# Reading a minibinder's interface with a putative acetyltransferase

The starting design is a 64-residue minibinder that meets its target mainly through its second and third helices. The target is a putative acetyltransferase from Symmachiella dynata, possibly one domain of it.

Target: MRHASASDLEFIAESFVKIPRFMQSGETDAYIAALPTQVDDSIRELASRYICDDDRIALVVESEGQLIACLLGEIRQPSLTAANLGDVGFISICWVEPQFRNSGCAAKLVSEAEEWFCSRGIELLEVSYMAKNETAANVWQQLGFEPFRVLAYKSLAGD

Starting design: MLKELGKTPRSVALEAARYLRKNGINGSLSNADKFLKEHYPGFSEDEVSRVLSYYYFDSLDDLQ

Folding the sequences together gives this model.
């Protein structure tokens, strides 16, 4: 596990759409079906900022010369802007290739990110995950993240 | 330039989302990026990236 470099850009950029693609490969609803699944130049530009910016972090995991996992994070304002909180550490992406799941990669990535955020004076971390991704929800809760808000939708388009 | 306008990255991300919806433009990151370049041409690349991070990764609504 290491910090990402410019040579990792395409893997990092592809990670933006890995969860949407995964969710769309199973049972899906209208909301999940509308998630973006293609990398564009704006995603590549943003991915490069996660690699280079001082208040962002990009970590990758290699196995036998192949990238298999990544974590992207940033220091930012909390998701609940009315809350009387300082800056938080936000985990934007944590992706582990399916064949390497249950290998401890996510826990190692999150632990390294926690140390990085803590070294910058951050005391609170946030992550957002798709509510219907039950595997991700269980992993985040096992890593100590407590859900505090649910966003729900209802379609009025119908028969 | 965000500070000079009295704006935050998140508030501008909300502006982008509202503008695209009002004009029937899909909400892709590329279209939010175009909105910023057209309506905020003075933003630095860093400021654009902060807005786009909120736009792509966050719920843009506060608790009301």
């Amino acid at each position: 596990m290491r910090h990402a470099s410019a040579s990792d850009l395409e893997f990092i950029a592809e990670s933006f759409v890995k969860i949407p693609r995964f969710m769309q490969s199973g049972e899906t609803d209208a909301y999940i079906a509308a998630l973006p699944t293609q990398v564009d130049d704006s995603i590549r530009e943003l991915a490069s900022r996660y690699i280079c910016d001082d208040d962002r972090i990009a970590l990758v995991v290699e196995s036998e010369g192949q990238l298999i996992a990544c974590l992207l994070g940033e220091i930012r304002q909390p998701s609940l802007t009315a809350a009387n909180l300082g800056d938080v550490g936000f985990i934007s992406i944590c992706w582990v290739e399916p064949q390497f799941r249950n290998s401890g990669c996510a826990a190692k990535l999150v632990s390294e990110a926690e140390e990085w955020f803590c070294s910058r004076g951050i005391e609170l971390l946030e992550v957002s995950y798709m509510a219907k991704n039950e595997t991700a929800a269980n992993v985040w809760q096992q890593l100590g993240f407590e859900p505090f808000r649910v966003l729900a939708y209802k379609s009025l388009a119908g028969d | 330039m965000l500070k000079e306008l009295g704006k935050t990255p998140r508030s501008v991300a909300l502006e982008a989302a509202r503008y695209l919806r009002k004009n029937g433009i899909n909400g892709s990151l590329s279209n939010a990026d175009k909105f910023l370049k057209e309506h905020y041409p003075g933003f630095s690349e860093d400021e654009v990236s902060r807005v786009l991070s909120y736009y792509y990764f966050d719920s843009l609504d506060d608790l009301q």

The binder's second helix lies against target D40, S42 and I43. Its third helix brings charged side chains to target R49, D53, D55 and R76, and aromatic rings to a hydrophobic patch around target F16.

All structures and outcomes here are computed, and none has been tested experimentally. Each step mutates the reference, meaning the best design so far.

## Step 1

Q: Does D to Y at position 46 make the binder less effective?

A: Yes, it is predicted to be far less effective. In the third helix, binder D46 forms a salt bridge with target R49, close to the like charge of D53. Tyrosine cannot form that bridge, but the variant has no reliable placement, so the cause is uncertain. D46 stays.

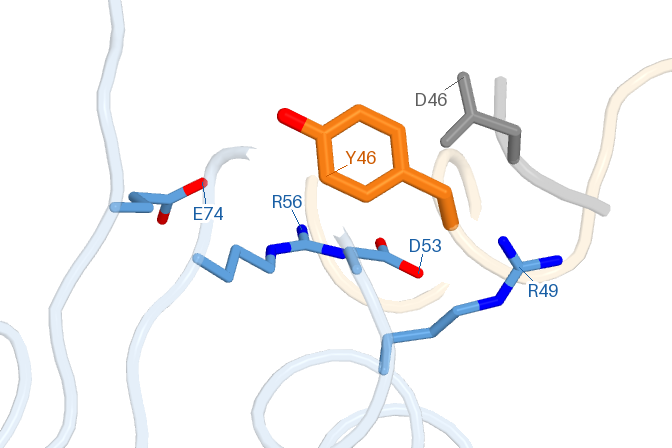
D to Y at position 46, laid onto the earlier pose near target R49 and D53, with the old side chain gray, the new one orange and target residues blue. Dashes in these pictures mark polar contacts in a single prediction; the description keeps to bonds found in a majority of the models.

## Step 2

Q: A candidate must at least match the reference. Does S to N at position 53 clear that bar?

A: No, its predicted binding falls short. Binder S53, in the third helix, hydrogen-bonds to target R56. The variant cannot be placed with confidence; perhaps the larger asparagine fits this spot poorly. S53 stays.

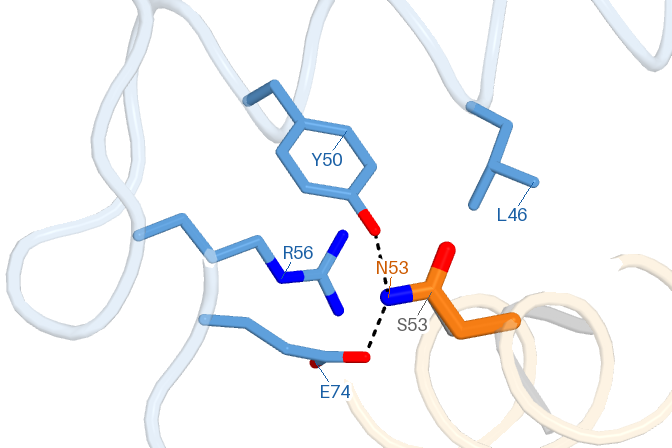
S to N at position 53, near target R56 and E74.

## Step 3

Q: Would you expect D to T at position 62 to loosen the binder's hold?

A: No, the modelled hold is about the same. Binder D62, in the tail, has no lasting contact. Threonine nestles against target I91, I93, V127 and W140, and the residue hydrogen-bonds to the backbone of I91, C94 and S128. These contacts bring no clear gain, so D62 stays.

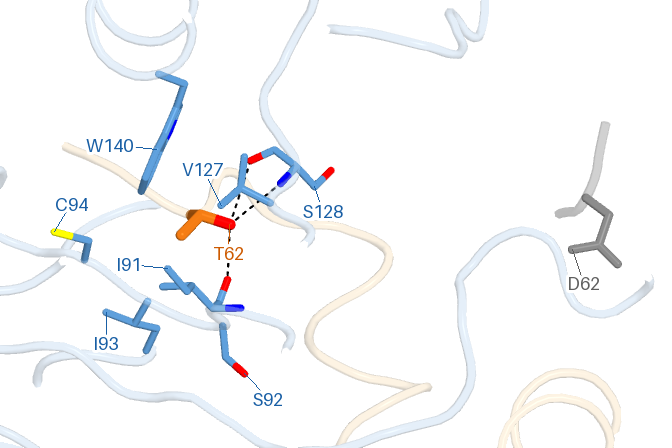
D to T at position 62, with the old binder laid onto the new pose near target I91, S128 and W140.

## Step 4

Q: Does F to L at position 57 leave binding intact?

A: No, it severely impairs predicted binding. Binder F57, in the third helix, rests against target F16, Y50, S92 and I93. The variant finds no dependable pose, possibly because leucine is too small to fill this largely hydrophobic pocket. F57 stays.

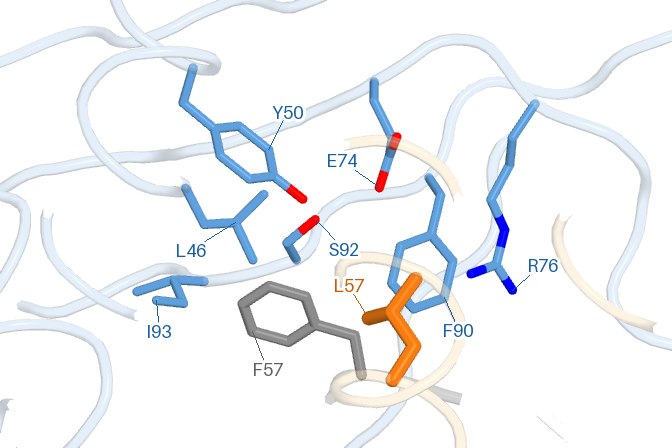
F to L at position 57, laid onto the earlier pose near target Y50, S92 and I93.

## Step 5

Q: Should L to I at position 63 go into an affinity-maturation round?

A: It is optional, as predicted binding seems unaffected. Binder L63, in the tail, touches target L80, while isoleucine has no persistent partner. That contact appears dispensable. The reference is unchanged.

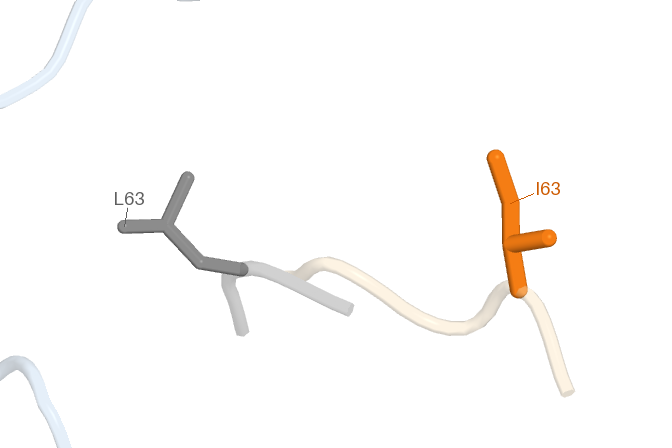
L to I at position 63, with the old binder laid onto the new pose and no target residue close enough to draw.

## Step 6

Q: Does Y to W at position 54 render the binder less effective?

A: No, it is predicted to be more effective. Binder Y54, in the third helix, lies against target R76 and hydrogen-bonds to the backbone of Q77. Tryptophan gives up that bond and covers R76 and S79, while binder D58 loses its salt bridge to R76. A broader ring against the arginine may outweigh both losses. This becomes the reference.

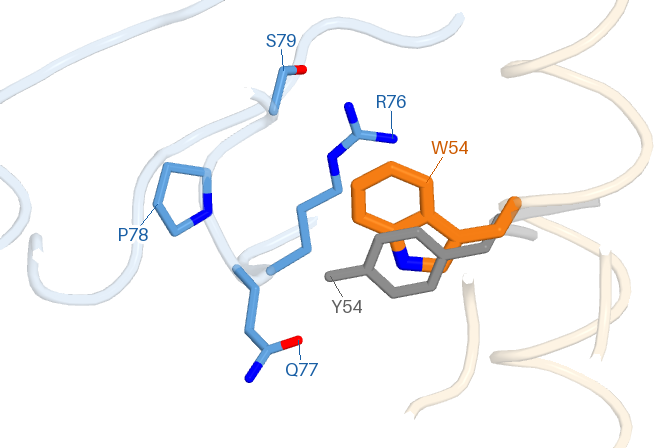
Y to W at position 54, near target R76, Q77 and S79.

## Step 7

Q: Is the variant with L to E at position 29 at least as good as the reference?

A: No, its computed binding falls far short. Binder L29, in the second helix, sits against target S42 and I43. The variant has no trustworthy pose, plausibly because a charge is costly to bury against isoleucine. L29 stays.

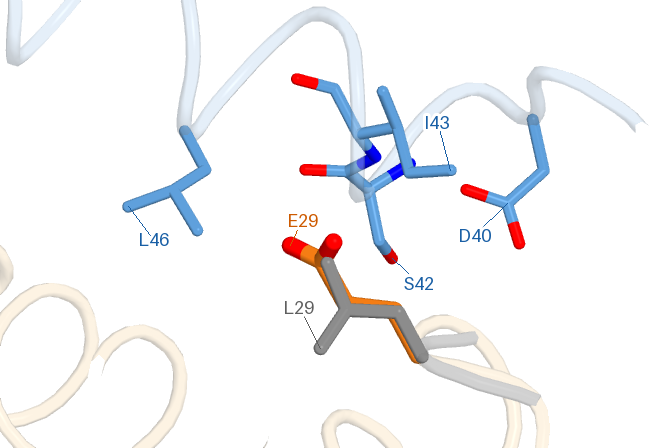
L to E at position 29, laid onto the earlier pose near target S42 and I43.

## Step 8

Q: Would D to Y at position 62 loosen the binder's hold?

A: No, the predicted hold tightens. Neither residue keeps a steady target contact from this tail position, although binder D58 regains its salt bridge to target R76. The effect may be indirect, and charge removal alone is an unlikely explanation, since threonine brought no gain. Y62 is carried forward.

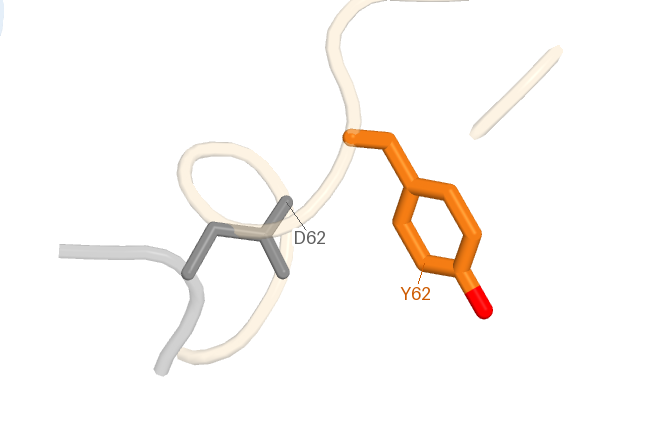
D to Y at position 62, with the old binder laid onto the new pose and no target residue close enough to draw.

## Step 9

Q: Does binding survive T to V at position 8 intact?

A: No, predicted binding suffers badly. Binder T8, in a loop, only grazes target Q77. Valine makes no regular contact, and binder S30 loses its backbone hydrogen bond to target D40. These small changes hardly explain the drop; the threonine hydroxyl may support the binder's own fold. T8 stays.

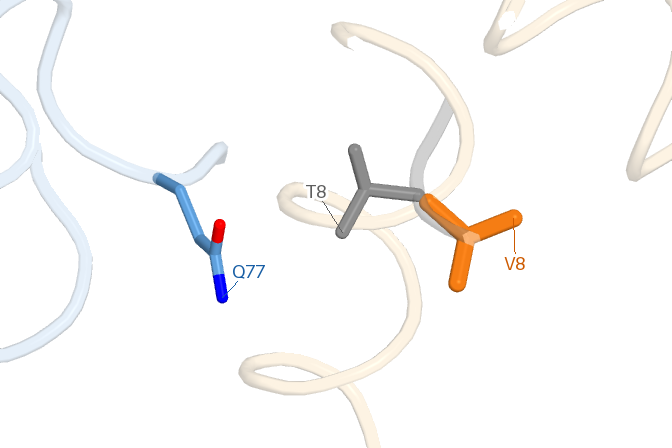
T to V at position 8, near target Q77.

## Step 10

Q: Does D to N at position 61 belong in an affinity-maturation round?

A: It is optional, with modelled binding about the same. Neither side chain engages the target consistently from the tail, so the charge seems unimportant here. The reference keeps D61.

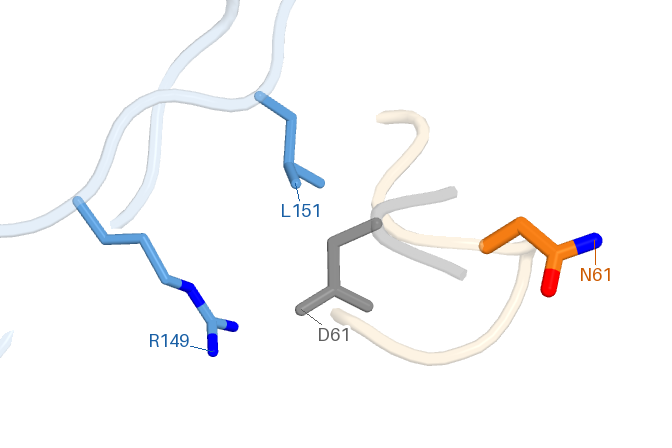
D to N at position 61, near target R149 and L151.

## Step 11

Q: Does W to Y at position 54 make the binder less effective?

A: Yes, predicted binding weakens. In this reference, binder W54 lies across target R76 and Q77. Tyrosine keeps the R76 contact and restores the hydrogen bond to the Q77 backbone, but binder F57 loses touch with target F90. Ring area again seems worth more than that bond. W54 stays.

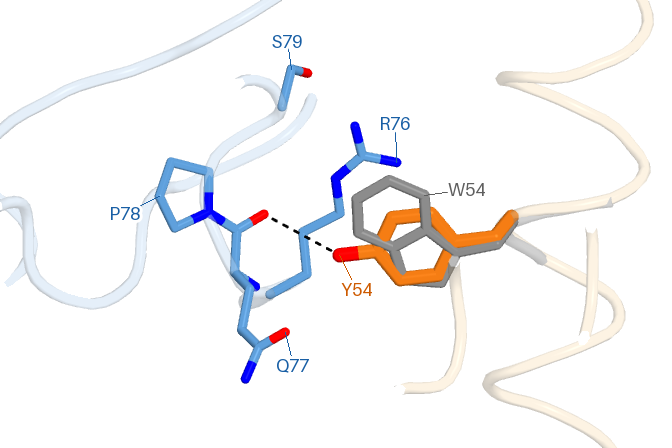
W to Y at position 54, near target R76 and Q77.

## Step 12

Q: On the current reference, does D to Y at position 46 bind at least as well?

A: Yes, it roughly matches the reference in predicted binding. Binder residue 46 trades its salt bridge with target R49 for packing against D53 and D55 and a hydrogen bond to D55. Binder R50 gains a hydrogen bond to the target I75 backbone, while binder S30 loses its backbone bond to target D40. The contrast with step 1 suggests that this mutation's effect depends on the rest of the binder. D46 stays.

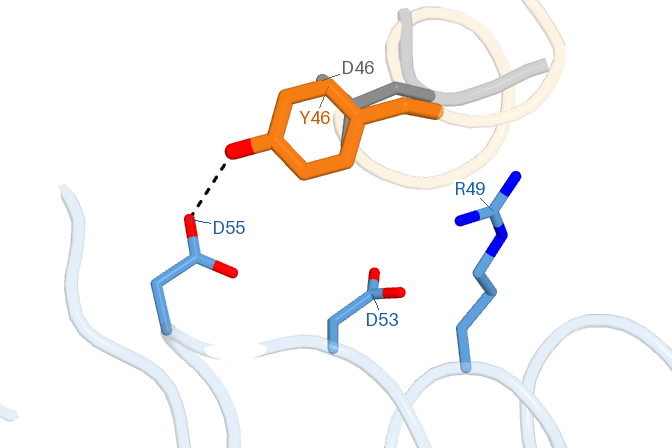
D to Y at position 46, near target R49, D53 and D55.

## Step 13

Q: Would you expect S to K at position 30 to loosen the hold?

A: No, the computed hold hardly changes. Binder S30, in the second helix, hydrogen-bonds to target D40 through both side chain and backbone. Lysine keeps only the backbone bond, so the hydroxyl seems expendable. The reference keeps S30.

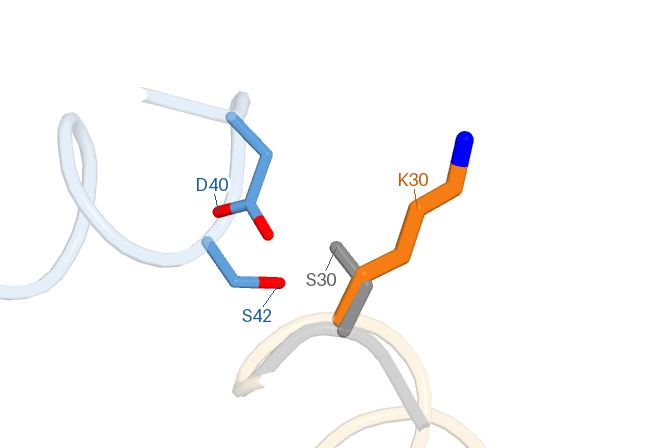
S to K at position 30, near target D40 and S42.

## Step 14

Q: Do N to E at position 26, L to Q at position 52, D to N at position 61 and Q to A at position 64 together leave binding intact?

A: Yes, and predicted binding improves. In the third helix, binder L52 only brushes target L46, whereas Q52 rests against it and hydrogen-bonds to target E45. The three loop positions start without stable contacts. Binder E26 still has none, N61 grazes target L35, and A64 meets target W140.

The pose also shifts. Binder L29 and S53 reach target L46, and S53 hydrogen-bonds to target E74. Three binder contacts go: the S30 backbone bond to target D40, F57 against target F90, and the D58 bridge to target R76. No single mutation can take the credit, and N61 alone was neutral. All four are carried forward.

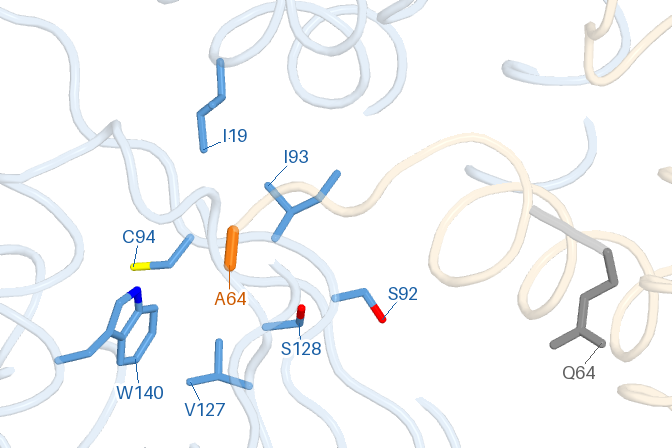
Q to A at position 64, with the old binder laid onto the new pose near target V127, S128 and W140.

## Step 15

Q: With this reference, should F to L at position 57 go into affinity maturation?

A: No, it seems to undermine predicted binding severely. Of binder F57's partners, target F16, Y50, S92 and I93, leucine keeps only S92 and adds F90. Binder L29 and S53 leave target L46, and the return of the binder D58 bridge to target R76 does not compensate. Leucine again appears to underfill the pocket. F57 stays.

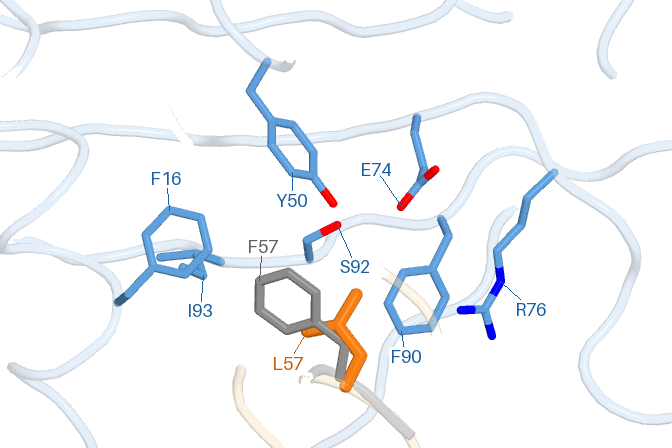
F to L at position 57, near target F16, Y50, F90 and S92.

## Step 16

Q: Does F to T at position 57 render the binder less effective?

A: Yes, far less effective in the prediction. Threonine loses all of binder F57's partners, instead touching target F90 and hydrogen-bonding to R76. Binder Y56 leaves target P36 and I43, and binder S53 leaves target L46. New tail contacts with target I19, V127 and N133 apparently cannot replace the buried ring. F57 stays.

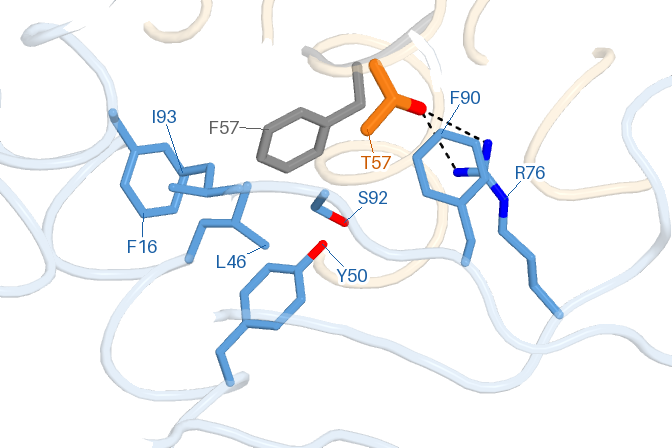
F to T at position 57, near target F16, R76 and F90.

## Step 17

Q: Does R to Y at position 50 bind at least as well as the reference?

A: No, it is predicted to fall short. Binder R50, in the third helix, forms salt bridges with target D53, D55 and E74, despite nearby R56. Tyrosine lies against D55 and R56 and hydrogen-bonds to D55. Binder L29 also leaves target L46, and binder D33 loses its bond to target S42. The acidic cluster probably prefers a positive partner. R50 stays.

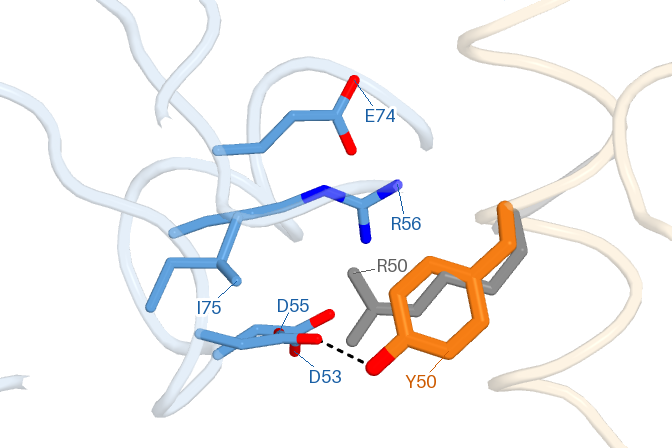
R to Y at position 50, near target D53, D55 and E74.

## Step 18

Q: Would E to D at position 45 loosen the binder's hold?

A: No, the predicted hold is essentially unchanged. Binder E45, in the third helix, now only skims target R49, as does aspartate. Side-chain length seems to matter little at this edge. The reference keeps E45.

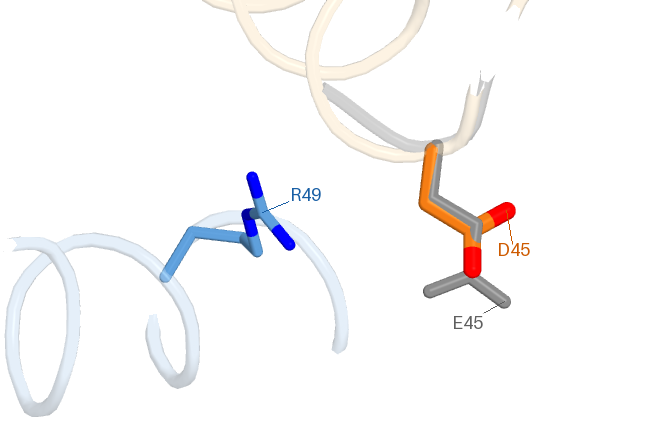
E to D at position 45, near target R49.

## What this target wants from a binder

The best design is the step 14 variant, with E26, Q52, W54, N61, Y62 and A64. It has a confidently modelled interface and is predicted to bind far better than the start.

Final design: MLKELGKTPRSVALEAARYLRKNGIEGSLSNADKFLKEHYPGFSEDEVSRVQSWYYFDSLNYLA

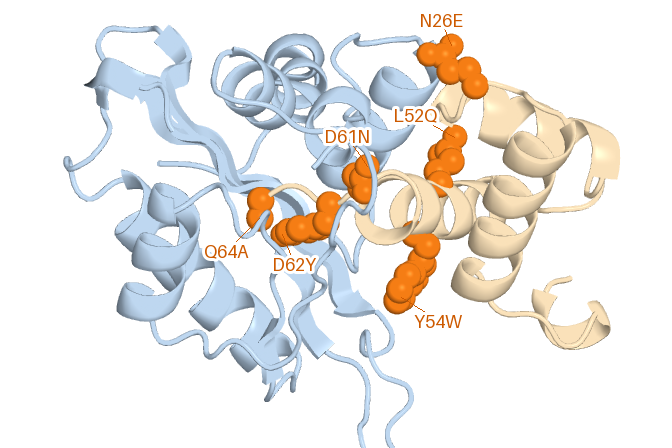
The final complex, with the target pale blue, the binder pale orange and the side chains that differ from the start as orange spheres.

The predictions favor an interface carried by the binder's third helix. They call for phenylalanine at 57 to fill the pocket of target F16, Y50, S92 and I93, tryptophan at 54 to cover target R76, and arginine at 50 to meet target D53, D55 and E74. A small polar serine suits 53, beside target R56. In the second helix, hydrophobic leucine at 29 suits target I43 and L46.

Binder Y56, against target F16, P36 and I43, contributes contacts but is untested, and Q52 and A64 are supported only as part of a group. Threonine at 8 and tyrosine at 62 are favored for reasons the contacts leave unclear. Binder positions 30, 45, 61 and 63 tolerate the substitutions tried, while 46 depends on context.

The predictions argue against shrinking the rings at 54 or 57, placing an acid at 29, enlarging 53 to asparagine or removing the positive charge at 50. They also show that extra tail contacts need not mean stronger modelled binding.